Engineer: The target is the bacterial heat shock protein HspQ: MSDIARFSVGELIHHRLFDYRGVIYDVDPEFMLSEEWYVQVAQSRPPKDQPWYRVLVHNGTQETYVAEQNLEPDPSGRPVNHPLTTELFGSFDDGRYTSRERCN

The starting antibody Fv, numbered sequentially along each chain, is: VH: QVQLVQSGGEVKKPGASVKVSCKASGYTSTNLAISWVRQAPGQGLEWMGWINSNGGNTKYAQKVQGRVSMTIDTHTSTANMELRSLRSDDTAVYYCAKEILRRRRRRRVLRRLVWGQGTTVTVSS VL: DVVMTQSPLSLPVTLGQPASISCRSSQSLDRPGFLPDLSWFQQRPGQSPRRLIYKVSYLDSGVPDRFSGSGSGTDFTLKISRVEAEDVGVYYCMQSLKEPATFGGGTKVEIK

Predicted complex (target, then binder):
């Protein structure tokens, strides 16, 4: 359900299992990738019928697709070092990124 | 339309330094992130690193770590890559590149990678 | 480092016919939770590189849909459904999932 997403775009997160931090740049209400990806890559078999998040991974160029159950808030509150933050977000304030909303 | 315009080619002796500039024209954001890639004559592409203007954060390829410095002047929207202690195997065309993302209403973000024209650096003994 | 091996090194093609280029990584690019970051680039004679495809199968904006990408694990493919004269050049795959980012050695596409 759309009102059950725990996290939103611009929030800093930490991955419970793989110990990385990042920032959410997109939210799907349910799993939206292929069954092949899920079988091969989503090893913890998280539920598909809950929110899944696209994440810019701190200190690199990588991106992840993560089920809600595998995320927690990032306690550091620090900016994410990723080249795409400059294109996706306008500012970082109070531990959170805000969207880069422009006409056009 | 964003364009990346690089500085002109240079001929250097071993042991010297070179600074290649990359100006993002048609880009008005105060934040800029630039990747650098080089290509030796007759060979393939080699990643060198990237810089994000937010905090001046950089990542360099291990092969050039300690010899390279990347900076961004956000006032002029210009990235600079300096390579020091040049060797003959640093002879290459040096490219800057920038990812451009365009948000669309109720559609997935479009992505495009924009490249500079390349800067030839020749290191001759 | 992840070694990216392309085949063939040289690919003579006929206008209007399909073409296919293969890229193999020395390590699987299936990393738990990570989107596979395999890209394809084109470099026409005398020009800068141009990204065609990112994340295995997504077209860069402005790239014609005669280009397509597929694959997983260690094996990836770029296809051109109908070769045009402007497709002459060298094609490179690149992974950026595991640092450092690494390119394949290139495949030179020429008209027969």
């Amino acid at each position: 359900m759309s009102d059950i997403a725990r996290f939103s775009v611009g929030e800093l997160i930490h991955h419970r299992l793989f110990d990385y931090r990042g920032v959410i740049y997109d939210v799907d209400p349910e799993f939206m990738l292929s069954e092949e990806w899920y079988v091969q890559v989503a090893q913890s078999r998280p539920p598909k019928d809950q929110p899944w998040y696209r994440v810019l991974v701190h200190n690199g160029t990588q991106e992840t697709y993560v089920a809600e159950q595998n995320l927690e808030p990032d306690p550091s509150g620090r900016p994410v070092n990723h080249p795409l933050t400059t294109e996706l977000f306008g500012s970082f304030d109070d531990g959170r990124y805000t969207s880069r909303e422009r006409c056009n | 339309q964003v364009q990346l315009v690089q500085s002109g080619g240079e001929v250097k002796k071993p042991g010297a330094s070179v600074k290649v500039s990359c100006k993002a024209s048609g880009y008005t954001s105060t934040n800029l992130a630039i990747s650098w890639v080089r290509q030796a004559p007759g060979q393939g592409l080699e990643w060198m690193g990237w810089i994000n203007s937010n905090g001046g954060n950089t990542k360099y390829a291990q092969k050039v770590q300690g010899r390279v410095s990347m900076t961004i002047d956000t006032h002029t929207s210009t990235a600079n890559m300096e390579l020091r202690s040049l060797r003959s195997d640093d002879t290459a065309v040096y490219y800057c590149a920038k990812e451009i993302l365009r948000r669309r209403r109720r559609r997935r973000v479009l992505r495009r990678l924009v490249w500079g024209q390349g800067t030839t650096v020749t290191v001759s003994s | 480092d992840v070694v990216m091996t392309q085949s063939p090194l040289s690919l003579p093609v006929t206008l209007g016919q399909p073409a296919s280029i293969s890229c193999r990584s020395s390590q699987s690019l299936d990393r738990p939770g990570f989107l596979p970051d395999l890209s394809w680039f084109q470099q026409r004679p005398g020009q800068s590189p141009r990204r065609l495809i990112y994340k295995v199968s997504y077209l860069d904006s402005g790239v014609p849909d005669r280009f397509s990408g597929s694959g997983s694990g260690t094996d990836f493919t770029l296809k051109i459904s109908r070769v045009e004269a402007e497709d002459v050049g060298v094609y490179y795959c690149m992974q950026s999932l595991k640092e450092p980012a690494t390119f394949g050695g290139g495949t030179k596409v020429e008209i027969k």

Analyst: All structures and outcomes here are computed predictions, and none is confirmed by experiment.

Engineer: What does light F34I do in CDR-L1?

Analyst: It scores below the starting design, which stays the template. Light Phe34 rests against target Tyr20, Gln62 and Thr64, whereas isoleucine reaches only Thr64. Neighbouring light Gly33 also loses its backbone hydrogen bond to target Val41, so the broad ring probably helps seat the loop.

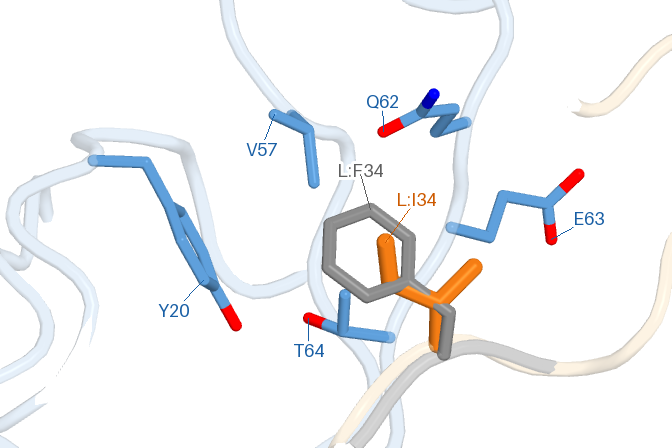
Light F34I, old side chain gray and new orange, with target Tyr20, Gln62 and Thr64 in blue. These views use one predicted model apiece and draw its polar contacts as dashes; a bond that most other predictions lack is treated as absent in the text.

Engineer: And heavy S29Y, in CDR-H1?

Analyst: This candidate scores above the template and replaces it. Serine only grazes target Arg100, while tyrosine lies against it. An aromatic ring suits arginine's long, flat-ended side chain, which may explain the gain even though light Leu35 loses contact with target Tyr65.

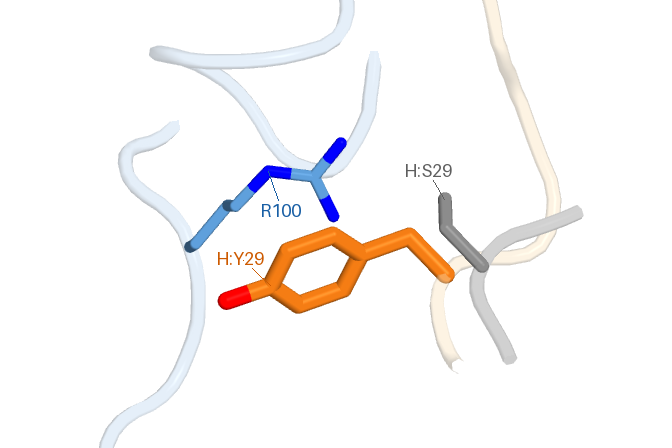
Heavy S29Y beside target Arg100.

Engineer: How about light S96N in CDR-L3?

Analyst: It scores about level, so the template stands. Serine sits at the fringe of target Thr61 and Gln62, and asparagine finds no lasting partner. Elsewhere, heavy Arg108 gains salt bridges to target Asp26 and Asp28 but nears the like-charged Arg54, and heavy Trp50 leaves target His82.

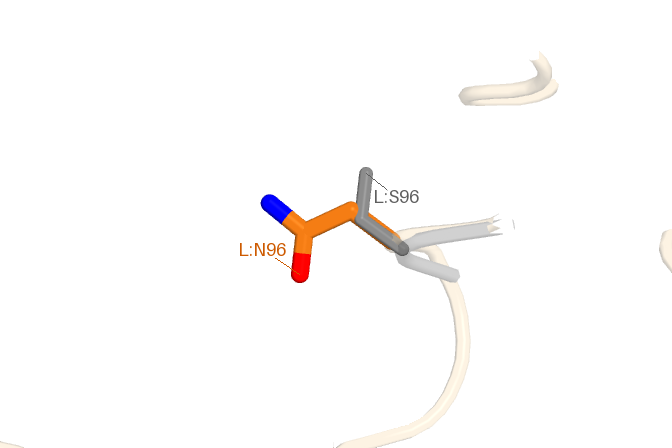
Light S96N, with the old binder overlaid on the new pose and no target residue near enough to draw.

Engineer: What happens with light G33L in CDR-L1?

Analyst: The candidate falls below the template. Glycine forms backbone hydrogen bonds with target Val41 and Tyr65. Leucine adds contact with target His15, Phe18, Tyr20 and Thor64 and keeps the Tyr65 bond, but gives up the one to Val41. The extra packing apparently fails to repay that loss.

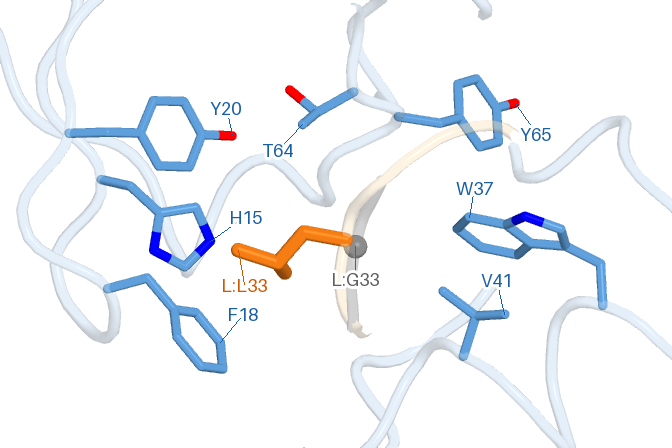
Light G33L among target His15, Phe18, Tyr20, Val41, Thor64 and Tyr65.

Engineer: Suppose heavy W50E in CDR-H2 comes with heavy L101N in CDR-H3.

Analyst: That scores far below the template. Heavy Trp50 spans target Gly60, Thr61 and Asn81 through Pro83, and glutamate holds none of them. Heavy Leu101 covers target Leu84, Glu87 and Leu88; asparagine still bonds to Glu87 and meets Leu88, but loses Leu84. The pose shifts, and heavy Asn52 loses its hydrogen bonds to target His82 and Thr85. Stripping away hydrophobic surface is a likely cause, though neither substitution is isolated.

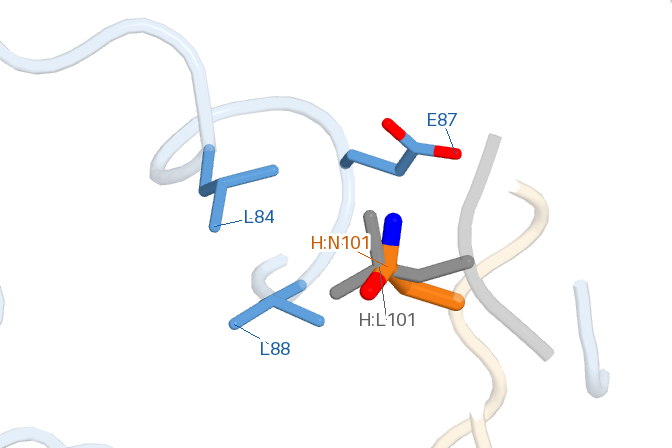
Heavy L101N with target Leu84, Glu87 and Leu88.

Engineer: What of heavy N54D in CDR-H2, heavy I100T in CDR-H3 and light D37Q in CDR-L1?

Analyst: Together they roughly match the template and are not kept. The heavy positions remain peripheral, 54 near target Thr86 and 100 near target Glu87. Light Asp37 hardly reaches target Thr61, whereas glutamine bonds to the backbone of Thr61 and Glu63 and leans on Gln62. These added contacts bring no evident net benefit.

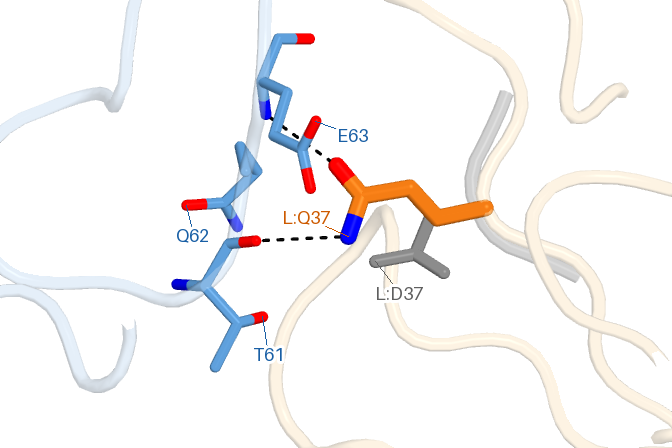
Light D37Q with target Thr61, Gln62 and Glu63.

Engineer: How does heavy Y27K fare in CDR-H1?

Analyst: It scores below the template. Tyrosine hydrogen-bonds to target Glu87. Lysine could in principle pair with that acid, yet it makes no stable contact, and heavy Asn52 also loses its bond to target Thr85. The rigid ring may place a donor where flexible lysine does not settle.

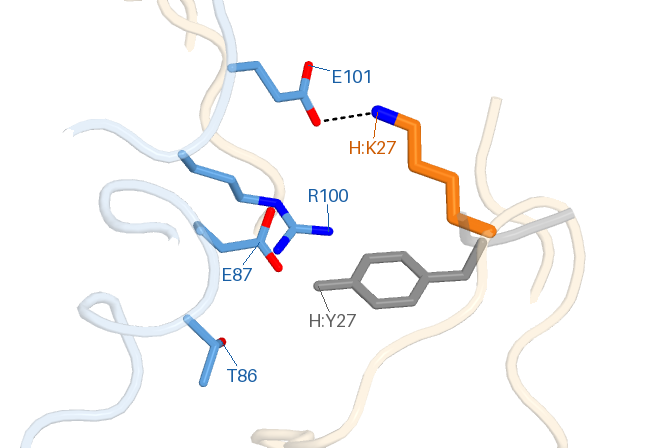
Heavy Y27K near target Thr86, Glu87 and Arg100.

Engineer: Take heavy A33S in CDR-H1, heavy L101A in CDR-H3 and light P36I in CDR-L1.

Analyst: This scores above the template, and all three carry forward. Heavy Ser33 touches target Pro83 as alanine does. Heavy Ala101 gives up leucine's contacts with target Leu84 and Leu88 but keeps the backbone bond to Glu87, while heavy Val109 picks up Leu88. Light Ile36 loses proline's faint contact with target Trp37, and heavy Asn52 trades a bond to target Thr85 for one to Asn81. The loops may settle better, but no single substitution can take the credit.

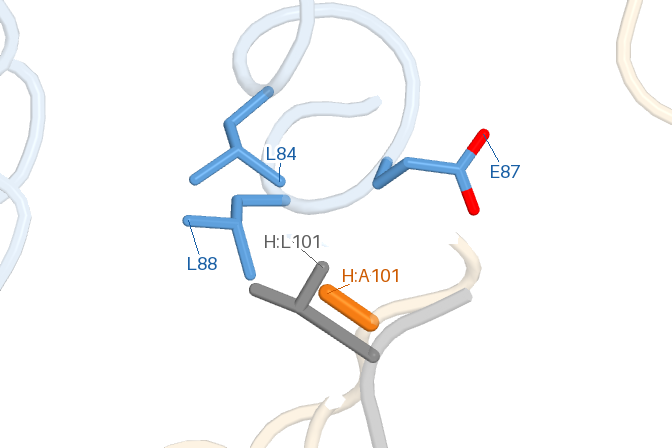
Heavy L101A with target Leu84, Glu87 and Leu88.

Engineer: What does light G33D do in CDR-L1?

Analyst: It comes out about even, so glycine stays. Aspartate preserves the backbone bonds to target Val41 and Tyr65 and adds a hydrogen bond to His15. Set beside leucine, this suggests that a side chain is tolerated here if the backbone pairing survives.

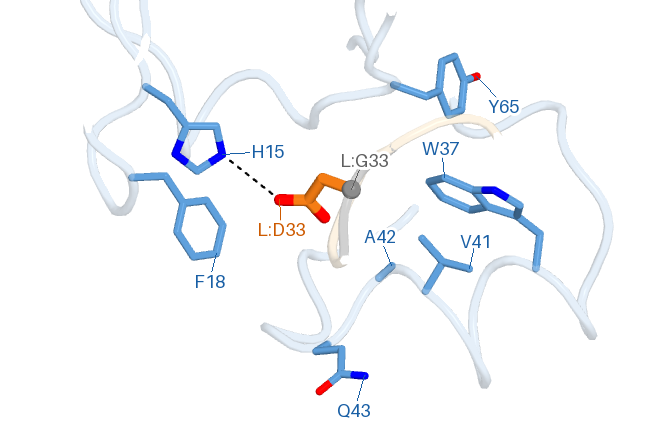
Light G33D with target His15, Val41 and Tyr65.

Engineer: And heavy R103H with heavy R104W, both in CDR-H3?

Analyst: The score is essentially unchanged, and so is the template. Histidine keeps arginine's bond to the backbone of target Tyr25, adds one to Ser99, and nestles against Leu88, Phe89 and Glu101. Heavy position 104 goes from a marginal contact to none that lasts. Heavy Ala101 loses its bond to target Glu87, which may offset the gains.

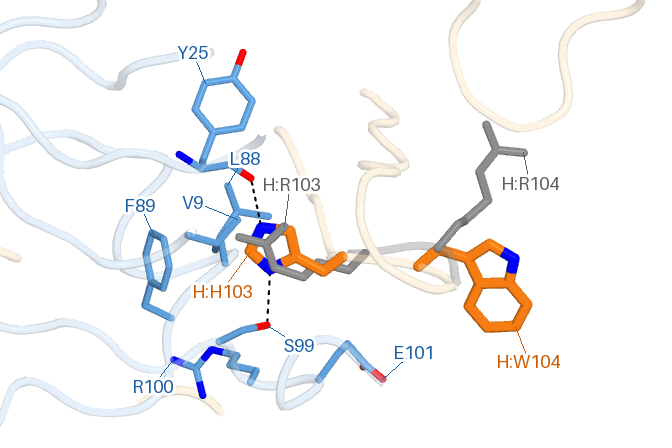
Heavy R103H and R104W with target Tyr25, Leu88, Phe89, Ser99 and Glu101.

Engineer: Consider heavy L32Q in CDR-H1, heavy A101R in CDR-H3 and light G33V in CDR-L1.

Analyst: That candidate lands far below the template. Heavy Gln32, like leucine, only skims target Thr86. Heavy Arg101 keeps the backbone bond to target Glu87 and adds one to the backbone of Arg100, but brings like charges together. Light Val33 presses on target Phe18, Thr64 and Val66 and loses the Val41 bond. The salt bridge from heavy Lys98 to target Glu87 also goes, as does heavy Arg103's bond to target Tyr25. Repulsion and lost anchoring could both contribute.

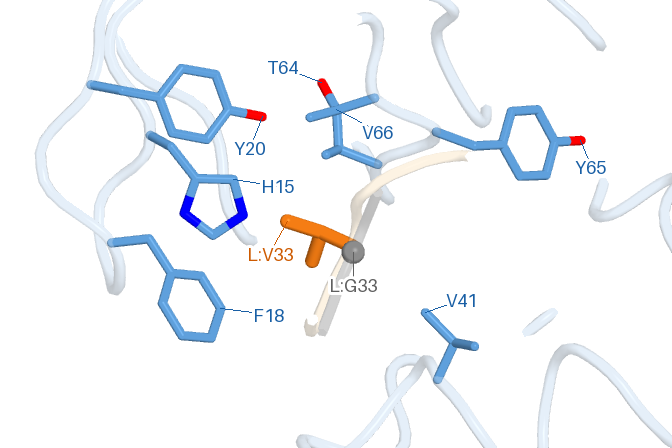
Light G33V among target Phe18, Val41, Thr64, Tyr65 and Val66.

Engineer: What about heavy L32W in CDR-H1 plus light P32K in CDR-L1?

Analyst: The pair scores below the template. Tryptophan loses leucine's slight touch on target Thr86, while lysine meets target Phe18 and Gln43 just as proline does. Elsewhere, heavy Ser33 leaves target Pro83 and heavy Asn52 releases target Asn81, though other contacts form. The contacts give no clear explanation; losing proline's rigidity is one possibility.

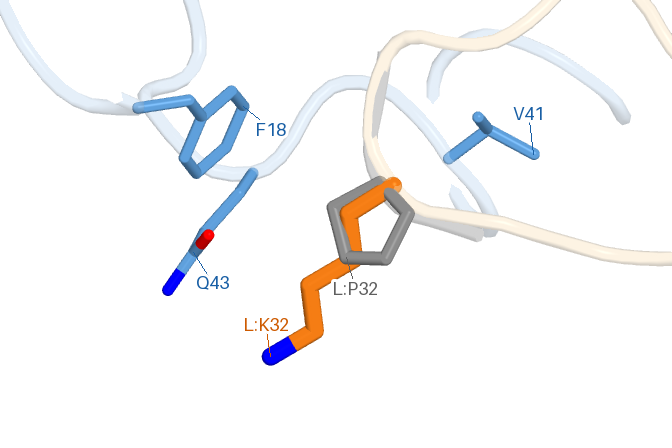
Light P32K with target Phe18, Val41 and Gln43.

Engineer: How does light R31I do in CDR-L1?

Analyst: It roughly ties with the template and is set aside. Arginine brushes target Val41 and Gln62, and isoleucine brushes only Val41, so this side chain seems to contribute little.

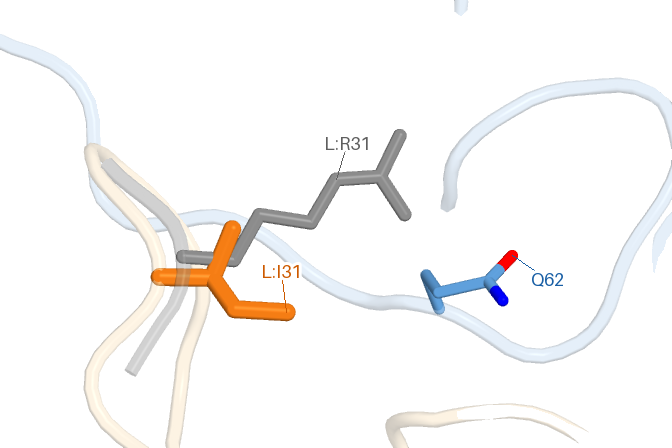
Light R31I near target Gln62.

Engineer: And heavy N52Y in CDR-H2 with light F34Y in CDR-L1?

Analyst: This candidate scores above the template and takes its place. Heavy Tyr52 keeps asparagine's bond to the backbone of target His82, exchanges the Asn81 bond for one to Thr86, and lies against His82 and Pro83. Light Tyr34 retains phenylalanine's contacts with target Gln62 and Thor64, and its backbone bonds to Trp37. Light Tyr58 also gains a bond to target Arg54. Combining ring packing with hydrogen bonding plausibly helps, but the substitutions' shares cannot be separated.

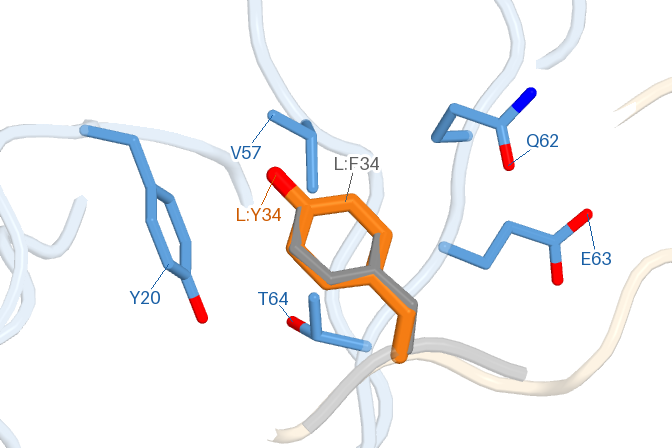
Light F34Y with target Tyr20, Gln62 and Thr64.

Engineer: Which design is best overall?

Analyst: That one, carrying heavy S29Y, A33S, N52Y and L101A with light F34Y and P36I. It scores far above the start, and its interface is predicted with confidence: VH: QVQLVQSGGEVKKPGASVKVSCKASGYTYTNLSISWVRQAPGQGLEWMGWIYSNGGNTKYAQKVQGRVSMTIDTHTSTANMELRSLRSDDTAVYYCAKEIARRRRRRRVLRRLVWGQGTTVTVSS VL: DVVMTQSPLSLPVTLGQPASISCRSSQSLDRPGYLIDLSWFQQRPGQSPRRLIYKVSYLDSGVPDRFSGSGSGTDFTLKISRVEAEDVGVYYCMQSLKEPATFGGGTKVEIK

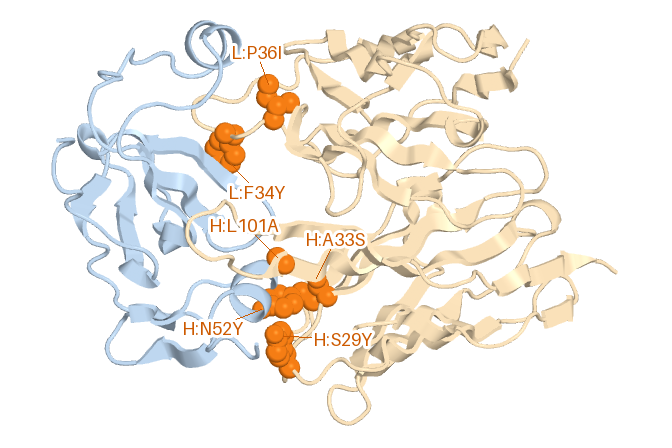
The final complex, target pale blue and binder pale orange, with side chains that differ from the start as orange spheres.

Engineer: What does HspQ want from a binder?

Analyst: The predictions favor heavy-chain aromatics around target His82 to Glu87 and Arg100: Tyr27, Tyr29, Trp50 and Tyr52, with single substitutions supporting the first two. Target Glu87 is a hub, held by heavy Tyr27, Lys98 and the backbone of position 101, where a small alanine suffices. Positive side chains meet the other acids, with heavy Arg108 at target Asp26 and Asp28, and heavy Arg111 and light Lys55 at target Glu63, although no substitution tests them.

On the light chain, they favor a CDR-L1 backbone paired with target Val41, Glu63 and Tyr65, with glycine or aspartate at light 33 and an aromatic ring at light 34. They disfavor leucine at light 33, isoleucine at light 34 and lysine at heavy 27. Combined substitutions argue, less directly, against valine at light 33, lysine at light 32, glutamine or tryptophan at heavy 32, glutamate at heavy 50, and asparagine or arginine at heavy 101. Extra contacts are not predicted to help when they cost the backbone bond to target Val41 or the hold on target Glu87.